# Fitting a nanobody to the strands of NapD

This site on the bacterial chaperone NapD posed a mixed chemical problem. Its strands exposed small and branched nonpolar residues, bordered by acidic side chains and backbone groups. A nanobody had to cover the greasy middle while accommodating that polar rim.

Target sequence: MPISGLVITFASQVEEHSAAIESLHEVPEIEIGNASGSKLAIVVDSADKRRDQQIWNMVRELPGVIDLAVAMVAFDEDNETAERESIRNLE

Starting nanobody: EVQLVESGGGLVQPGRSLTLSCAASGFTVSRNLVGWYRQAPGKQRELVAAIFRDRTDYADSVKGRFTISRDNAKNSIYLQMNSLRPEDTALYYCAALVLELLEQYWGQGTQVTVSS

Here is the predicted structure of the unmutated complex.
Amino acid sequence: MPISGLVITFASQVEEHSAAIESLHEVPEIEIGNASGSKLAIVVDSADKRRDQQIWNMVRELPGVIDLAVAMVAFDEDNETAERESIRNLE
Amino acid sequence: EVQLVESGGGLVQPGRSLTLSCAASGFTVSRNLVGWYRQAPGKQRELVAAIFRDRTDYADSVKGRFTISRDNAKNSIYLQMNSLRPEDTALYYCAALVLELLEQYWGQGTQVTVSS
Repeated sequence: MPISGLVITFASQVEEHSAAIESLHEVPEIEIGNASGSKLAIVVDSADKRRDQQIWNMVRELPGVIDLAVAMVAFDEDNETAERESIRNLE
Repeated sequence: EVQLVESGGGLVQPGRSLTLSCAASGFTVSRNLVGWYRQAPGKQRELVAAIFRDRTDYADSVKGRFTISRDNAKNSIYLQMNSLRPEDTALYYCAALVLELLEQYWGQGTQVTVSS
């Protein structure tokens, strides 16, 4: 079951994006970490890879989010194969 | 100052077991995402195992053979490696995403060599 460590970057200070923060709180798989400036750390703990990718996509679509960096996640030795599978599944 | 210090690597025969240790300072392992990476010569670094809260995650290549664990009193994490294979030969790094600092940290690594 995948665990992902992600860093969200907002367009401005995190505390100015309360609607997005409330949306994150509604996702049981998300643990919200600390904020610093425009950045917020989260941990996504989902049942399977498909759910993990759905959550990543939802986070990218939140109002005010301009970047989502993956800080801790597994990739196979051939990153091309893993990335192609992720792209096809992420729609 | 965040520090991660690995130990326990060595030369072992295939089919044997080894336990790696990682002592953390400057942050609390129980409140953060921590884990083990490995890098074999000529290959990309890959996540082997991670622990967050009471949840664990493993690379497919090690599932059923490796177990990550945490000792909060010692602020340490461990990797129990069973049924070792030559392809497990790598430099093993302790790593953490320290949520309060919004940064990933690495140790210096401990070498594991599985050979006859």

All structures and binding changes were predicted computationally, and none was confirmed by measurement. Numbering runs sequentially along each chain and follows no antibody scheme. Every swap was made in the binder, on the best design so far, here called the working design.

## 1. D57V and L99D

In CDR2, D57 lay against target P2 and I3 and hydrogen-bonded to the I3 backbone. In CDR3, L99 covered target A41 and V43. There was reason to expect weaker binding from D57V with L99D. No reliable pose emerged, but losing a hydrogen bond and putting a charge against nonpolar residues were both plausible costs.

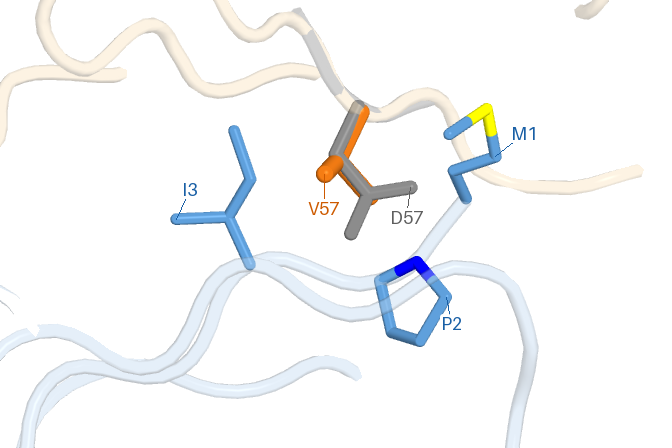
D57V overlaid on the earlier pose, with the old side chain gray, the new one orange, and target M1, P2 and I3 blue. Each close-up shows one of several predicted models, with close polar atoms joined by dashes; only those that persist from model to model count as bonds in the text.

## 2. T56L

T56 in CDR2 only grazed target M1 and I3. Predicted affinity after T56L stood about level with that of the working design, and the swap was not kept. Leucine merely brushed I3, which suggested a peripheral position. Binder Y37 gained a hydrogen bond to the target's V73 backbone without evident benefit.

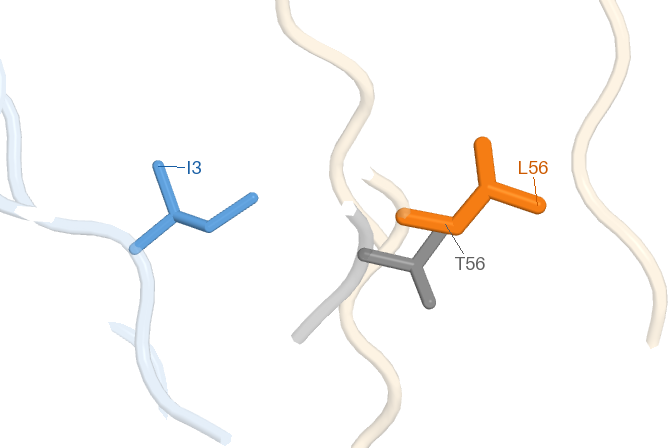
T56L beside target I3.

## 3. L33Y, A50F and E100Y

L33 in CDR1 rested on target I3 and M72, A50 in CDR2 brushed I3, and E100 in CDR3 met target N34. The three aromatic swaps impaired predicted binding. The complex could not be modelled with confidence, though two added rings near I3 may have crowded it.

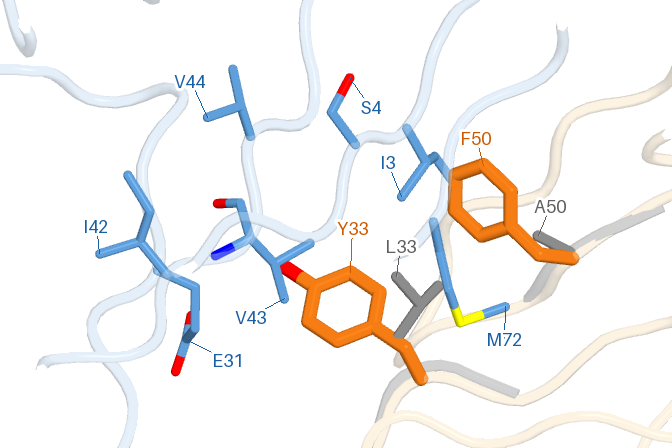
L33Y and A50F overlaid on the earlier pose, near target I3, V43 and M72.

## 4. G35L, F52R and R55W

G35 in CDR1 scarcely reached target M72. In CDR2, F52 covered target I3, E31 and V43, while R55 touched target M1 and formed a salt bridge with D45. In this model, the swaps appeared to leave the nanobody worse at binding. Its placement was uncertain, but it had given up both a nonpolar cover and a charge pair, and either could have mattered.

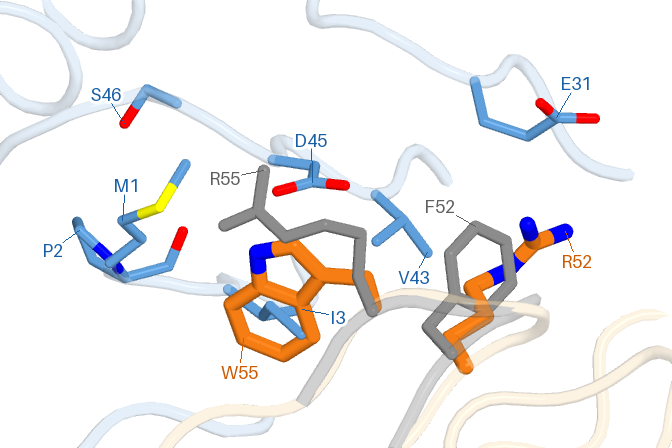
R55W and F52R overlaid on the earlier pose, near target I3, E31, V43 and D45.

## 5. L33W and A50I

These swaps enlarged L33, which touched target I3 and M72, and A50, at the edge of I3. Predicted affinity for the variant went down. There was no dependable structure to inspect, although the result again fitted the idea of limited room around I3.

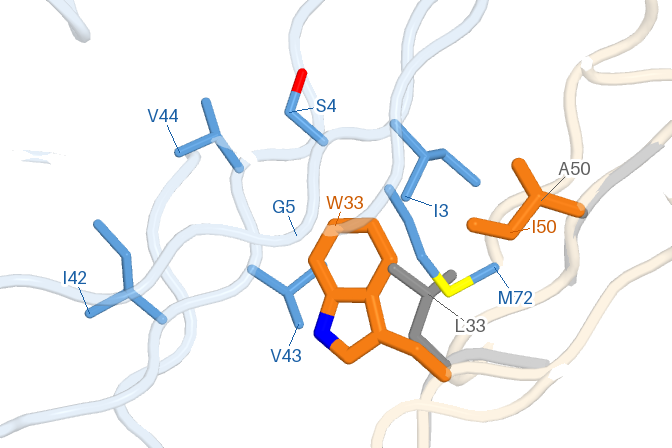
L33W and A50I overlaid on the earlier pose, near target I3, S4 and M72.

## 6. G35A, L102R and Q104L

G35 grazed target M72. In CDR3, L102 lay along target S36, K39, L40 and A41, while Q104 touched M72 and hydrogen-bonded to the target's A71 backbone. Weaker binding was to be expected from this combination. The pose was unresolved, and arginine's positive charge near target K39 was only one possible cause.

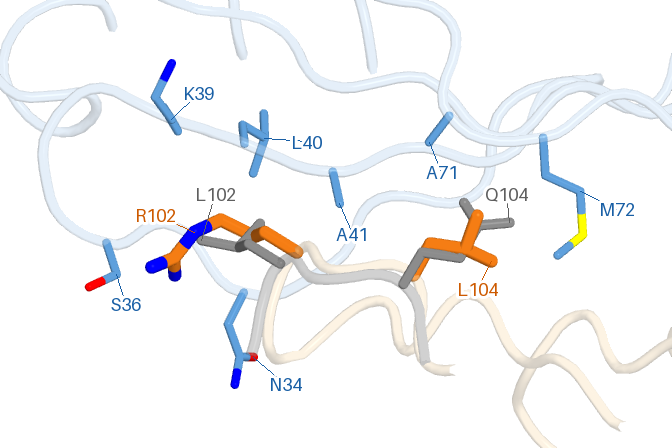
L102R and Q104L with target S36, K39, A71 and M72.

## 7. F52L, E100Y and L102Y

F52 covered target I3, E31 and V43, E100 met target N34, and L102 sat by target S36 and K39 to A41. Computed affinity after these swaps stood below that of the working design. Without a trustworthy pose, a smaller cover at 52 could not be separated from the added bulk in CDR3.

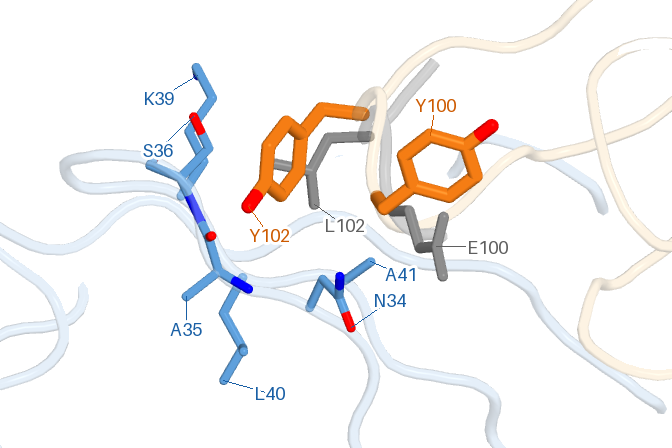
L102Y and E100Y overlaid on the earlier pose, near target N34, S36 and K39.

## 8. L33A, R55Y and L102M

L33 contacted target I3 and M72, R55 paired with target D45, and L102 leaned on the target strand around L40. Together the swaps impaired modelled binding, and no convincing arrangement was found. Alanine may have left a gap, and tyrosine could not replace arginine's charge.

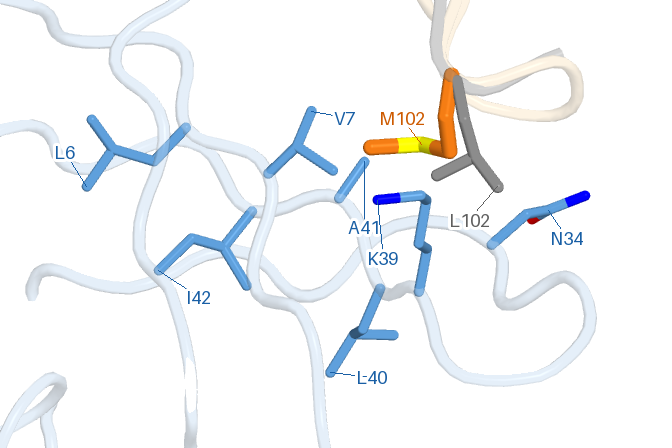
L102M overlaid on the earlier pose, near target V7, K39, L40 and A41.

## 9. F52L and R55K

F52 lay over target I3, E31 and V43, and R55 reached target M1 and D45. In the model, these conservative swaps appeared to leave a poorer binder. The geometry remained uncertain. Since nonpolar character and charge were preserved, the flat ring or arginine's broad hydrogen-bonding group may have mattered.

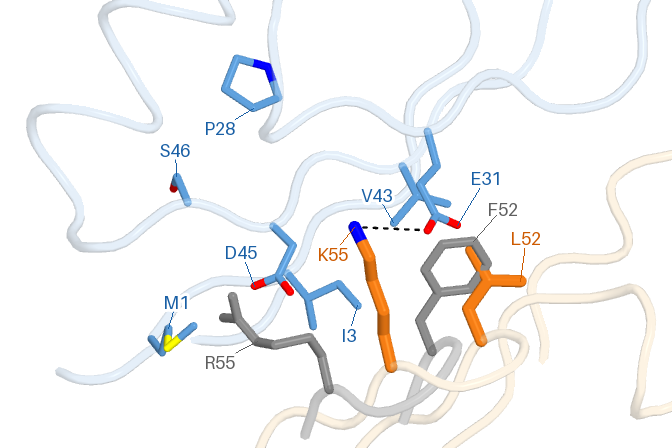
R55K and F52L with target I3, E31, V43 and D45.

## 10. F52D, L97I and L102R

L97 in CDR3 sat on target G5, A71 and M72. F52 touched target I3, E31 and V43, and L102 adjoined target K39. Predicted affinity for the variant fell. No firm pose was available, but aspartate near E31 and arginine near K39 could each have met repulsion.

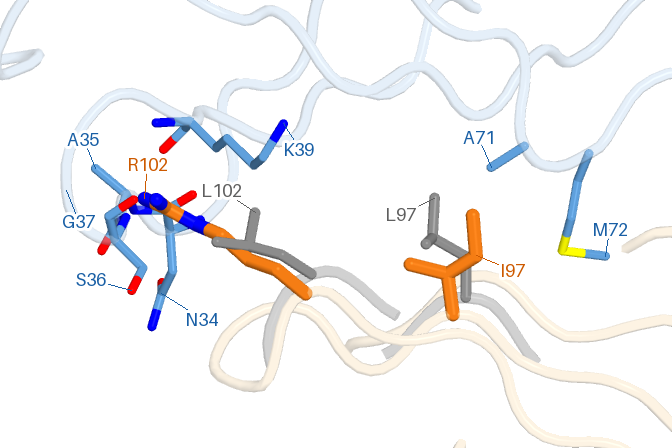
L102R and L97I overlaid on the earlier pose, near target S36, K39, A71 and M72.

## 11. L102F and Q104L

L102 contacted target S36, K39, L40 and A41, while Q104 met target M72 and the A71 backbone. There was reason to expect that L102F with Q104L made binding far stronger, and this became the working design.

F102 kept leucine's partners and also reached target V7, N34 and A35. L104 gave up the hydrogen bond but stayed on M72. Better nonpolar packing was the likely reason, though neither swap was tested alone.

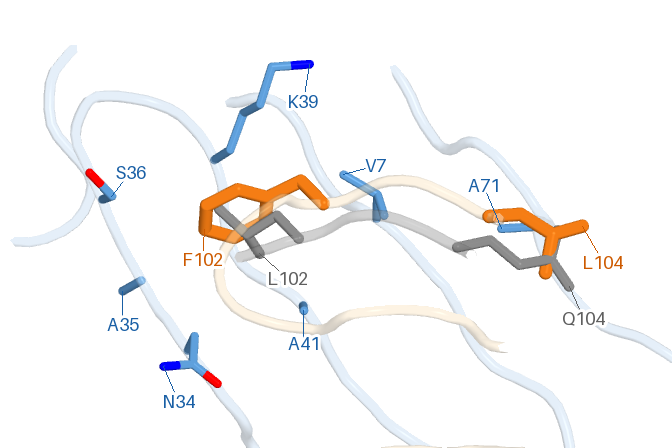
L102F and Q104L with target V7, N34, A35, A41 and A71.

## 12. D57W

In the working design, D57 touched target M1, P2 and I3 and hydrogen-bonded to the I3 backbone. Predicted affinity after D57W stood below that of the working design.

Tryptophan bonded to the M1 backbone instead and lay against target I3 and A74, while binder E100 lost contact with target N34. In this background, the new contacts apparently did not repay those lost.

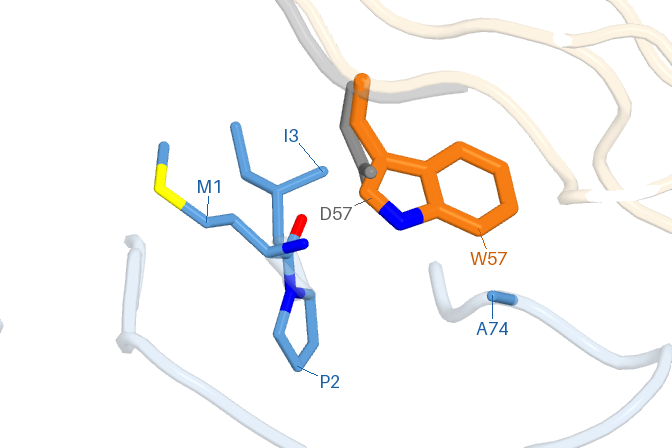
D57W with target M1, P2, I3 and A74.

## 13. L33V and L104H

Both leucines rested on target M72, and L33 also touched target I3. The pair of swaps severely impaired predicted binding and gave no reliable pose. A shorter side chain at 33 and a more polar one at 104 may have stripped nonpolar cover from M72.

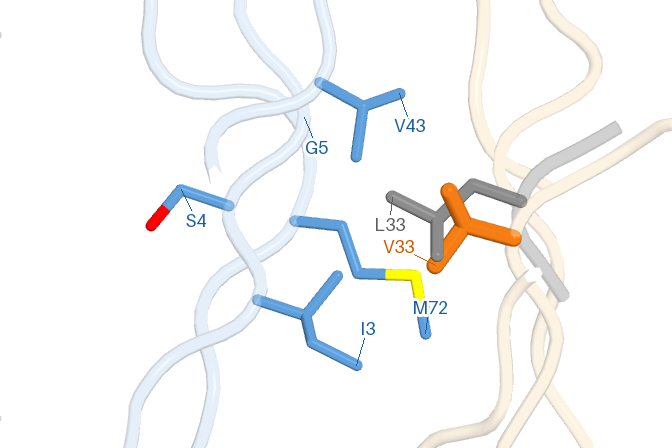
L33V with target I3, S4, V43 and M72.

## 14. R55S

R55 formed salt bridges with both E31 and D45 of the target. In this model, R55S appeared to leave the nanobody worse at binding. Serine touched target I3 and hydrogen-bonded to D45, but both bridges were gone. This single swap suggested that the acidic rim preferred a long, positively charged partner.

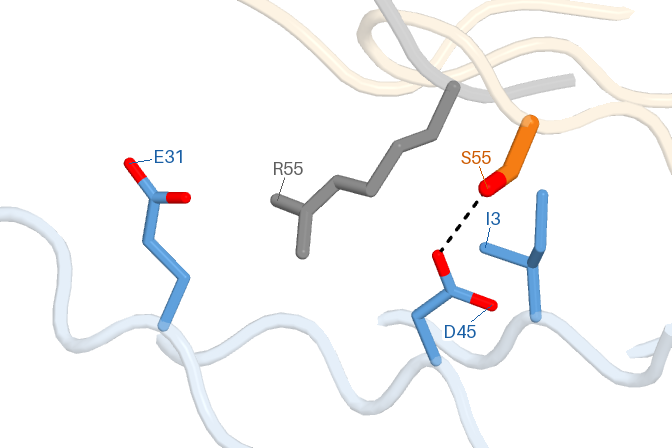
R55S with target I3, E31 and D45.

## 15. L97F

L97 now contacted target G5 and A71. Predicted affinity for the L97F variant went up, and the swap was carried forward.

The ring kept those partners and added target L6, V7, A41 and M72, while binder L33 gained target S4. Because glycine has no side chain, G5 probably left a hollow that phenylalanine filled more fully than leucine.

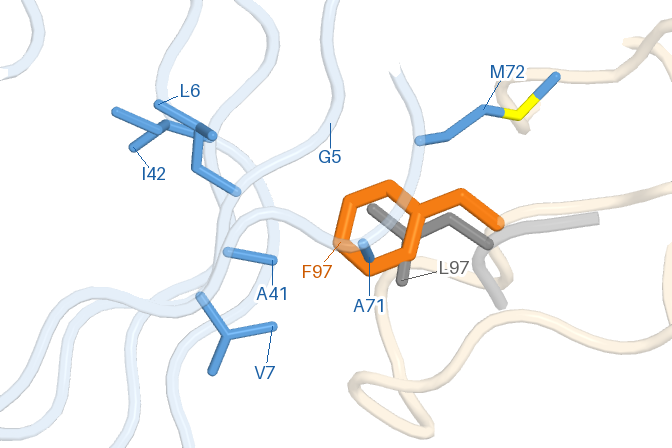
L97F with target G5, L6, V7, A41, A71 and M72.

## 16. D54T, D57W and F102L

D54 in CDR2 had no lasting contact with NapD. D57 held target M1 to I3, and F102 spread over target V7, N34 to S36 and K39 to A41. Stronger binding was expected from these swaps, and all three entered the working design.

T54 made no steady contact either, and L102 let go of target V7 and A35. W57 now lay on target A74 and F75. Binder L47 shifted from target V73 to M72, binder F52 gained target I3, and binder R55 gained target M1. Since D57W alone had lowered predicted affinity earlier, its effect may have depended on F97 or the accompanying swaps. No single change could take the credit.

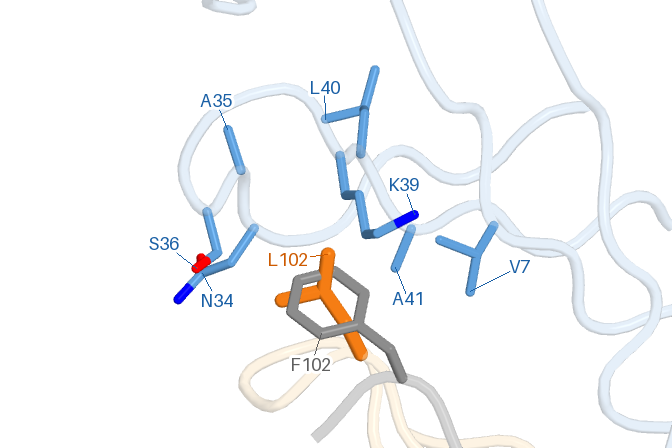
F102L with target V7, N34, S36, K39 and A41.

## 17. W57M

W57 rested on target A74 and F75. Computed affinity after W57M stood below that of the working design, so tryptophan stayed.

Methionine kept both partners and added target M1, P2 and D76. Binder L47 lost target M72, and binder D60 no longer sat close to the like charge of target E77. These contacts did not readily explain the decline, although a rigid ring may have packed better than a flexible chain.

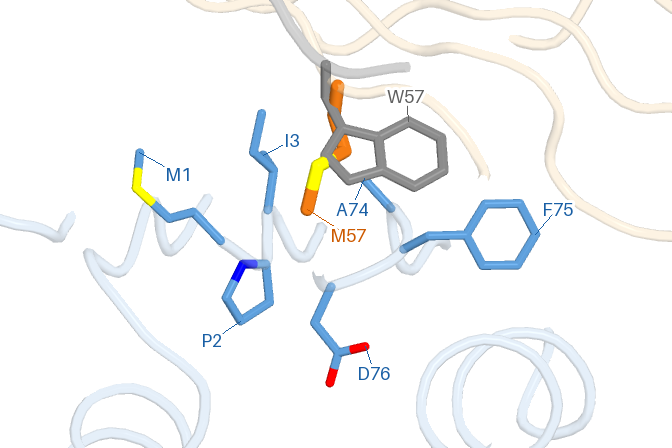
W57M with target M1, P2, A74, F75 and D76.

## What NapD wants from a binder

Design 16 was the best overall, with a confidently modelled interface and far better predicted binding than the start. It carried D54T, D57W, L97F and Q104L.

Final sequence: EVQLVESGGGLVQPGRSLTLSCAASGFTVSRNLVGWYRQAPGKQRELVAAIFRTRTWYADSVKGRFTISRDNAKNSIYLQMNSLRPEDTALYYCAAFVLELLELYWGQGTQVTVSS

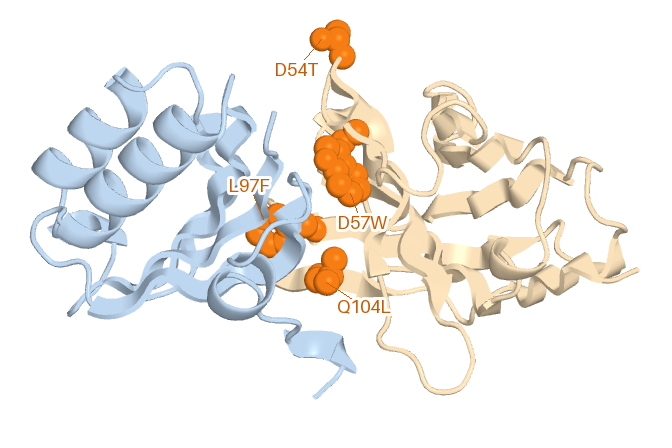
The final complex, with NapD pale blue, the nanobody pale orange and side chains that differ from the start as orange spheres.

The predictions favored nonpolar cover across the target's strands. The clearest case was phenylalanine at binder position 97, over target G5. Around it, binder L33 and L104 covered target M72, F52 covered target I3 and V43, and L99 lay on target A41 to V43. Binder L99 and E100 also made backbone hydrogen bonds with target N34. Both leucine and phenylalanine at 102 appeared in improved designs.

At the rim, the predictions favored arginine at 55 facing target D45, alongside the untested binder R53 facing target E31. Tryptophan at 57, on target A74 and F75, was preferred to methionine in the final background but had fared worse than aspartate in an earlier one.

The predictions disfavored designs that removed R55, replaced F52, resized L33 or put charge at 99 or 102. Apart from R55S, those warnings came from combined swaps with uncertain poses. Binder E46 and D60 remained close to target E77, a possible repulsion that no swap at either position tested.